The starting design was a 126-residue nanobody that sat against its target, the bacterial histidine biosynthesis bifunctional protein HisIE, through its CDR loops. The structures were modelled rather than measured, so every effect on binding is a prediction.

Target sequence: MTNYKIDFSKGLVPAILQDNQTKQVLMLGYMNQEAFDKTIEDGVVCFYSRSKQRLWTKGETSGHTQRVKDIHVDCDNDTILIDVIPNGPTCHTGSPKLF

Starting nanobody sequence: QVQLVESGGGLVQAGGSLRLSCAVSGRVSFYAPVGWFRQAPGKEREFVATIRLSTGKTLYADSVKGRFTISRDTAKNMVFLQMNSLKIEDTALYYCAVPEGVLGKGYYNPNKFDYWGQGTQVTVSS

Here is the predicted structure of the unmutated complex.
């Protein structure tokens, strides 16, 4: 088990979602401490929207939430990589990936 | 793959104490919960306690609050259940379990846990 400390003191931290099985990068979002804590508590990815200035759970409208398999932090503790088990397409057009 | 091994069960008189251990091996997320569950003969498995490894946050079934304490040693990949003031109704096969990934809500529901040990028997006599 790996213990990470993520530094949210300088603002939002980028969070990259990666398909746990294929290792394909699915999307990039941003988190504050509250979004990160909610991600752990709910077991699905929650971001902070700068434009709407609120939390949002990825897929909360479509039902295509991103279940968390594990979380990793880069060596500078300023970028989060989340291995996810996707529940349906990541993109609203039905695509399995955003990129 | 994840493996779980429970130990510490045995025969104890009512009012006594036992400490159960769960050795966790394999790839388990630091953010995952570990749960203790129990099953008495003829009954369904029931929730006893959970601990989230990353925060140490705990939850207990009402029937064990104040008597049982779940704890962790993340460096040794161990989870413990200290059982005090044991009652005859605590007699059961005790299991530890972890989910696939980081389980959110439903941490009290055994159907949300994917990996289980073989269990350790606790028998409380009068």
């Amino acid at each position: 088990m790996t213990n990470y400390k993520i530094d949210f003191s300088k603002g939002l931290v980028p969070a990259i979602l990666q398909d746990n099985q294929t290792k394909q990068v699915l999307m990039l979002g941003y988190m504050n401490q509250e979004a990160f804590d909610k991600t752990i508590e709910d077991g699905v990815v929650c971001f902070y929207s700068r434009s709407k200035q609120r939390l949002w759970t990825k897929g909360e409208t479509s039902g295509h939430t991103q279940r968390v398999k594990d979380i990793h932090v880069d060596c500078d503790n300023d970028t989060i990589l989340i291995d996810v088990i996707p529940n349906g397409p990541t993109c609203h057009t039905g695509s399995p990936k955003l990129f | 793959q994840v493996q779980l091994v429970e130990s510490g069960g045995g025969l104890v008189q009512a009012g006594g104490s036992l400490r159960l251990s769960c050795a966790v091996s394999g790839r388990v997320s630091f953010y995952a919960p570990v749960g203790w569950f129990r099953q008495a003969p003829g009954k369904e498995r029931e929730f006893v306690a959970t601990i989230r490894l990353s925060t140490g946050k705990t939850l207990y079934a009402d029937s064990v609050k104040g008597r049982f304490t779940i704890s962790r040693d993340t460096a040794k990949n161990m989870v413990f259940l200290q059982m005090n003031s044991l009652k005859i109704e605590d007699t059961a096969l005790y299991y530890c379990a972890v989910p696939e990934g980081v389980l959110g809500k439903g941490y009290y529901n055994p159907n949300k846990f994917d990996y289980w040990g073989q269990g350790t028997q606790v028998t409380v006599s009068s």

Residues were numbered sequentially along each chain, not by an antibody scheme. In the binder's CDR1, Ser29 hydrogen-bonded to target Asp70, Phe30 rested on Met1 and Asn3, and Tyr31 lay against the hydrophobic Phe36, Ile40 and Ile71. In CDR2, Arg52 leaned on target Ile40, Lys57 formed a salt bridge with Glu41, and Leu53 met Met1, as did framework Asn77. In CDR3, Glu100 paired with target Lys69, while Val102 touched Ile40 and Val68 and shared a backbone hydrogen bond with the latter.

Following F30L+E100L in round 1, the complex showed impaired predicted binding. The replacements removed the ring beside target Met1 and Asn3 and the charge paired with Lys69. The variant could not be placed reliably, leaving its new contacts unknown, and the starting sequence remained the working design.

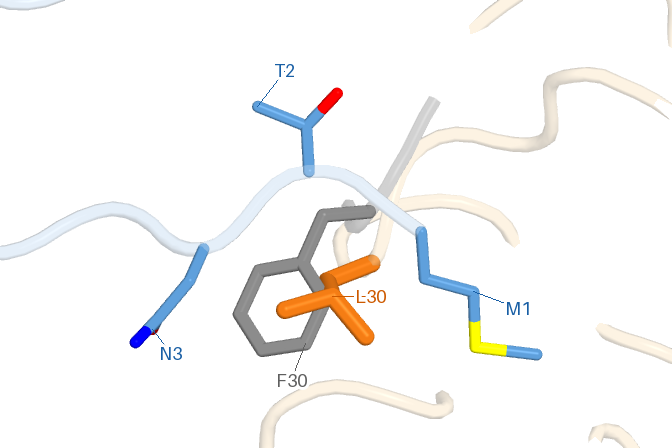
F30L is shown with target Met1, Thr2 and Asn3, with the old side chain gray, the new one orange and target residues blue. Only one of the repeated predictions is pictured each time, with dashes for its possible hydrogen bonds; the description keeps to bonds found in a majority of the models.

With Y31W+G101T in place in round 2, predicted binding was stronger than for the working design. Binder Trp31 kept the tyrosine's contacts with target Phe36, Ile40 and Ile71, reached Tyr4, and hydrogen-bonded to the Ile71 backbone. An indole offers a broad nonpolar face and an NH donor, which plausibly suited this patch. In CDR3, Thr101 settled against target Lys69, which glycine had only grazed, while binder Leu53 and Asn77 lost contact with Met1. Both replacements were carried forward, their separate contributions unknown.

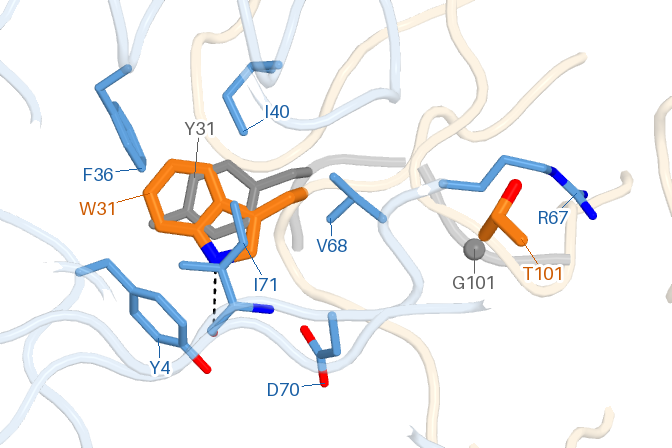
Y31W+G101T is shown with target Tyr4, Phe36, Ile40, Val68 and Ile71.

In round 3, V28P was predicted to leave the binder sticking about as tightly as before. Neither valine nor proline at this CDR1 position made lasting contact with the target, and the loop apparently tolerated the stiffer residue. The replacement was not kept.

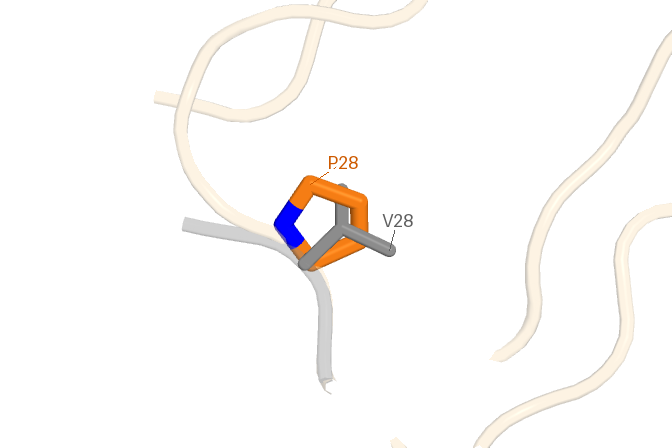
V28P is shown with no target residue near enough to be drawn.

Following T101S+L103T in round 4, modelled binding was severely impaired, and the pair was discarded. Serine lacked the methyl group of Thr101, which had lain against target Lys69, and threonine put a smaller, polar group where Leu103 had skirted Ile40 and Gly43. Losing nonpolar bulk on both sides of Val102 may have unsettled CDR3, but no dependable bound arrangement emerged to confirm this.

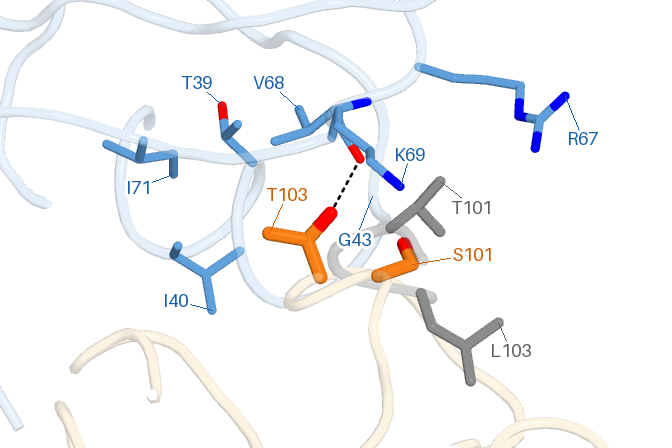
T101S+L103T is shown with target Ile40, Gly43, Val68 and Lys69.

With F30G+V102I in place in round 5, computed binding was stronger than for the working design. Binder Ile102 preserved the backbone bond to target Val68 and the contacts with Ile40 and Val68, and also reached Gly43, suggesting that its extra carbon filled the site better. Gly30 gave up most of the contact that Phe30 had by then made with target Tyr4, but binder Ser54 came to rest there. Either change could have produced the gain, and both were retained.

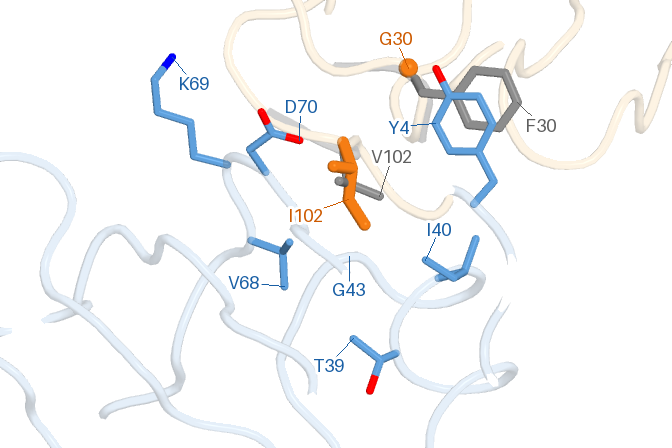
F30G+V102I is shown with target Tyr4, Ile40, Gly43 and Val68.

Round 6's W31Y+E100D made the binder stick less tightly in the prediction and was set aside. Tyr31 touched the same target side chains as tryptophan but hydrogen-bonded to the backbone of Tyr4 instead of Ile71, and binder Thr74 gained contact with Tyr4. Asp100 kept the salt bridge and backbone hydrogen bond to target Lys69. With so much preserved, the cost may have lain in the fit of the smaller ring or the shorter acid.

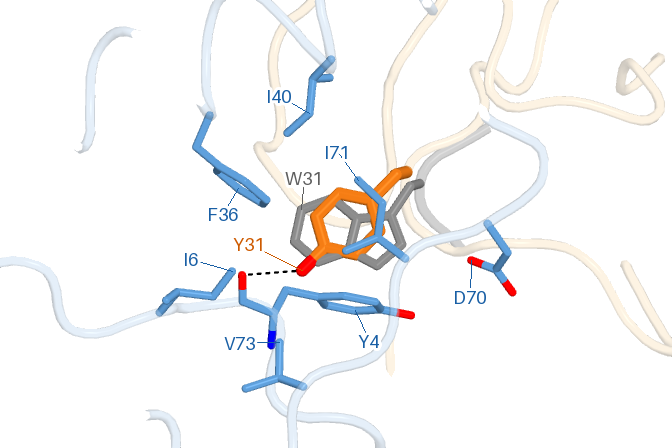
W31Y is shown with target Tyr4, Phe36, Ile40 and Ile71.

Following L103P in round 7, the complex showed poorer predicted binding, so leucine stayed. Both residues only brushed the target around Ile40 and Gly43, and binder Thr101 even regained contact with Lys69. The contacts did not explain the loss, although proline may have constrained the backbone next to Ile102.

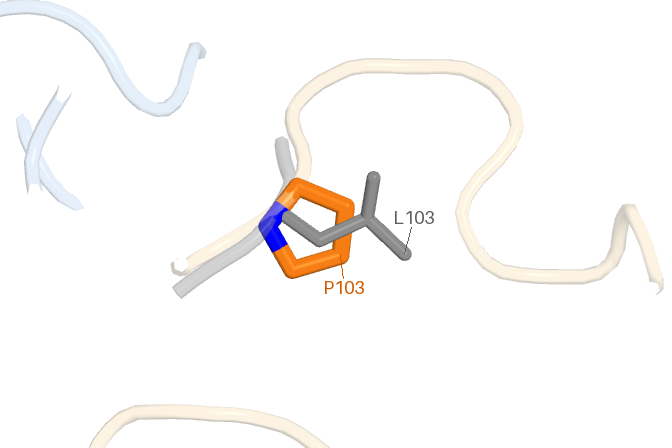
L103P is shown with no target residue within drawing range.

With S29A+G104S in place in round 8, predicted binding was far weaker than for the working design. Alanine removed the hydroxyl that had bonded to target Asp70, and serine added a side chain where CDR3 Gly104 had skimmed the target from Ile40 to Gly43. A lost hydrogen bond, crowding or backbone strain were all plausible causes, but the variant had no trustworthy placement. Neither replacement was kept.

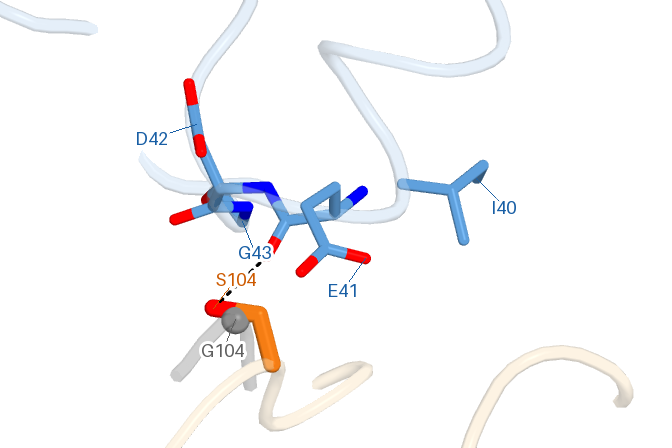
G104S is shown with target Ile40, Glu41, Asp42 and Gly43.

In round 9, W31F+R52D was predicted to make the binder stick much less tightly and was rejected. Phenylalanine lacked both the size of Trp31 and its donor for the target Ile71 backbone. Aspartate replaced the long arginine lying on target Ile40, possibly bringing a repelling charge near Glu41 and Asp42. These remained inferences, since the model could not position the variant with confidence.

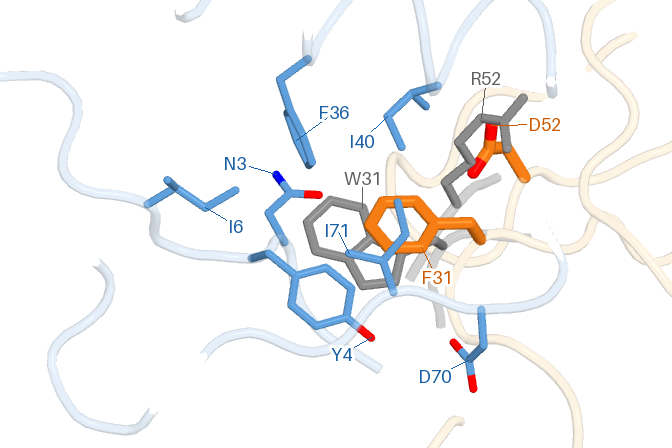
W31F+R52D is shown with target Tyr4, Phe36, Ile40 and Ile71.

Following R27E in round 10, computed binding was essentially unchanged, and Arg27 was retained. Neither residue at this CDR1 position engaged the target steadily. The salt bridge between binder Glu100 and target Lys69 disappeared without evident cost, suggesting that it had contributed little.

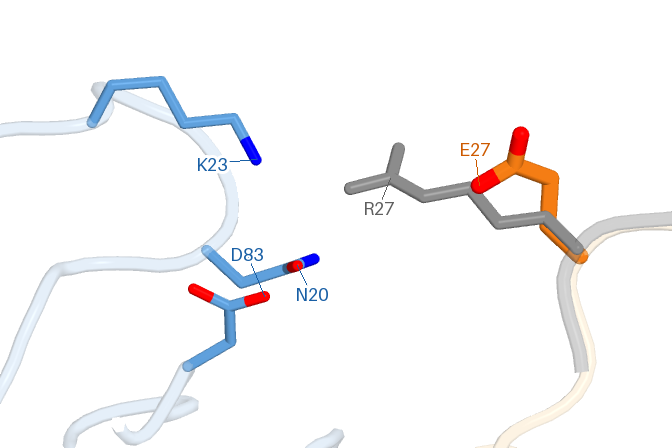
R27E is shown with target Asn20, Lys23 and Asp83.

With E100Y in place in round 11, modelled binding was stronger than for the working design. Glutamate's salt bridge and backbone hydrogen bond to target Lys69 gave way to a tyrosine that lay against Lys69 and Ile85 and hydrogen-bonded to Asn20. Covering the lysine's aliphatic stem and the isoleucine was probably worth more than a charge pair competing with water. Tyr100 was carried forward.

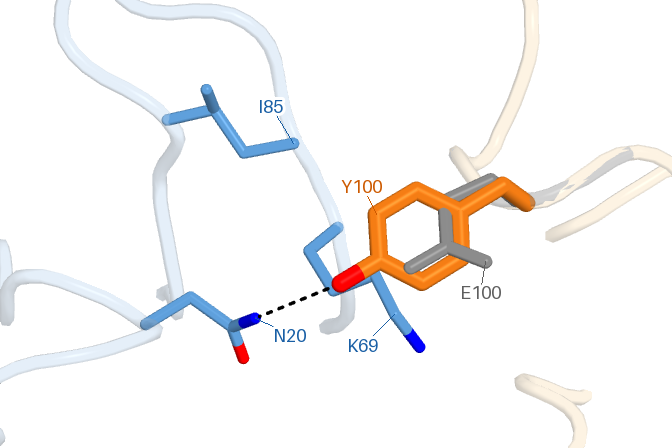
E100Y is shown with target Asn20, Lys69 and Ile85.

Round 12's V28P+L53W loosened the binder's predicted hold and was not adopted. Position 28 still made no steady contact, and Trp53 in CDR2, like leucine, only grazed target Tyr4. The contacts offered no explanation, though the earlier neutrality of V28P pointed tentatively to the tryptophan.

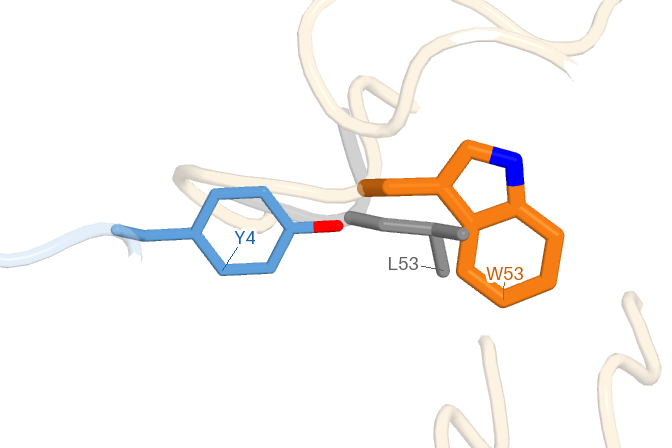
L53W is shown with target Tyr4.

Following V28P+T55N in round 13, the complex showed impaired binding in the prediction, and the working design stood. Neither position made persistent target contact before or after. An indirect effect on loop shape was possible, either from Asn55 in CDR2 or from proline in a CDR1 that now contained Gly30.

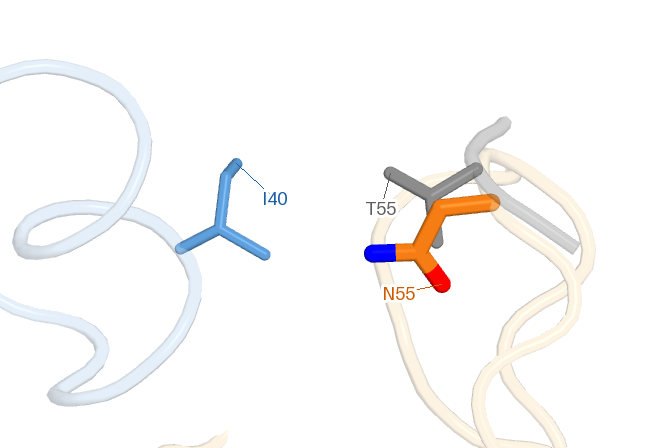
T55N is shown with target Ile40.

With Y100S+T101I in place in round 14, computed binding was weaker than for the working design. Ser100 made a backbone hydrogen bond to target Lys69 but lost the tyrosine's bond to Asn20 and its cover over Lys69 and Ile85. Ile101 pressed more closely on Lys69 than threonine had, while binder Ile102 shifted from target Ile40 and Gly43 to Ile71. The new contacts apparently did not repay those lost, and the pair was dropped.

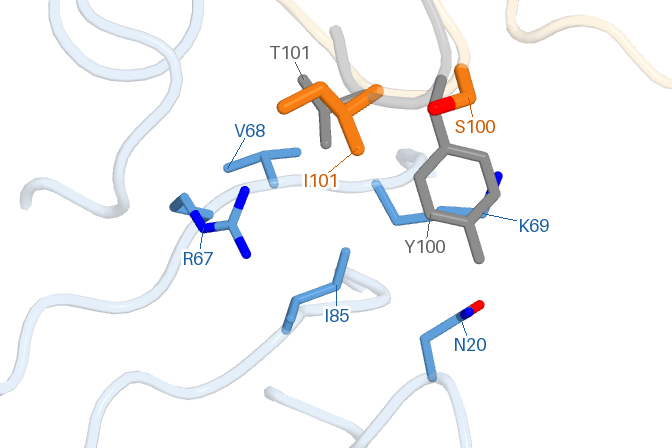
Y100S+T101I is shown with target Asn20, Arg67, Val68, Lys69 and Ile85.

In round 15, W31Y+I102V was predicted to make the binder stick far less tightly and was discarded. Tyr31 again bonded to the backbone of target Tyr4 rather than Ile71. Val102 held on to target Val68 but lost Ile40 and Gly43, and binder Arg52 lost a hydrogen bond to the Ile40 backbone. The result supported the larger side chains as a pair, without separating their effects.

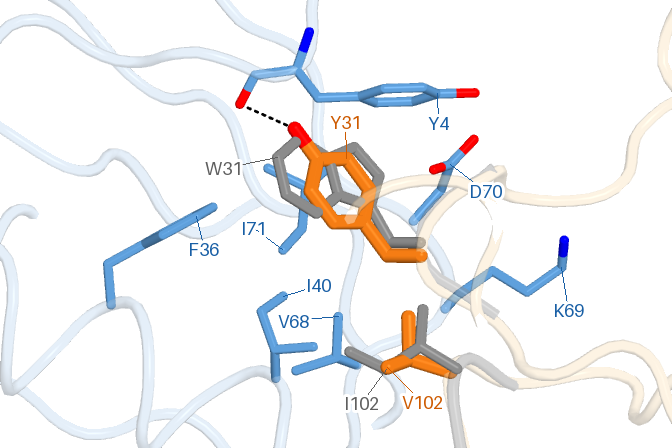
W31Y+I102V is shown with target Tyr4, Phe36, Ile40, Val68 and Ile71.

Following L53W alone in round 16, predicted binding was impaired, so Leu53 remained. Where leucine had brushed target Tyr4, tryptophan reached Met1, but neighbouring binder Arg52 lost its bond to the Ile40 backbone. Together with round 12, this suggested that the bulky ring fitted CDR2 poorly whether or not it found a contact.

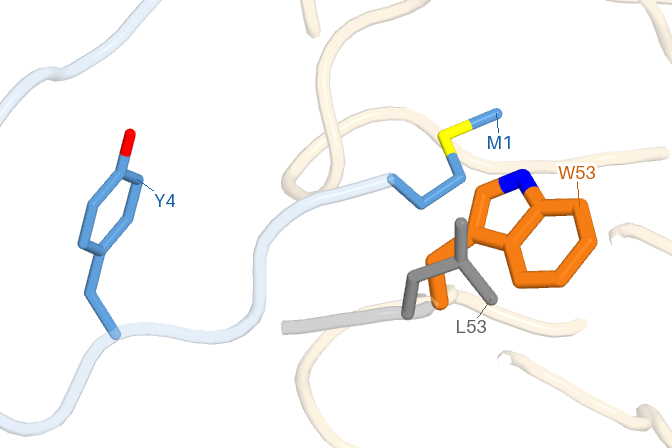
L53W is shown with target Met1 and Tyr4.

The best design overall was that of round 11, carrying F30G+Y31W+E100Y+G101T+V102I. Its predicted binding was far better than that of the start, and its interface was modelled with moderate confidence.

Final nanobody sequence: QVQLVESGGGLVQAGGSLRLSCAVSGRVSGWAPVGWFRQAPGKEREFVATIRLSTGKTLYADSVKGRFTISRDTAKNMVFLQMNSLKIEDTALYYCAVPYTILGKGYYNPNKFDYWGQGTQVTVSS

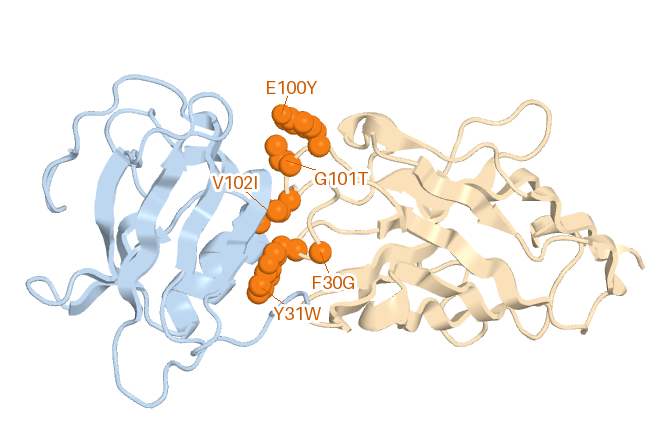
The whole final complex is shown with the target pale blue, the binder pale orange and the side chains that differ from the start as orange spheres.

Taken together, the predictions favored large, mostly nonpolar side chains secured by hydrogen bonds at binder positions 31, 100 and 102. Trp31 covered target Tyr4, Phe36, Ile40 and Ile71 and bonded to the Ile71 backbone. Tyr100, the only gain isolated by a single replacement, covered Lys69 and Ile85 and bonded to Asn20. Ile102 fitted among Ile40, Gly43 and Val68, pairing its backbone with that of Val68. Around them, binder Ser29 bonded to target Asp70, Arg52 held Ile40, Ser54 touched Tyr4 and Lys105 formed a salt bridge with Asp42, although none of these was tested alone. The predictions disfavored proline at 103 and tryptophan at 53. They also disfavored paired changes that shrank the main anchors, trimmed residues 101 and 103, made position 52 acidic, or removed the Ser29 hydroxyl while enlarging Gly104.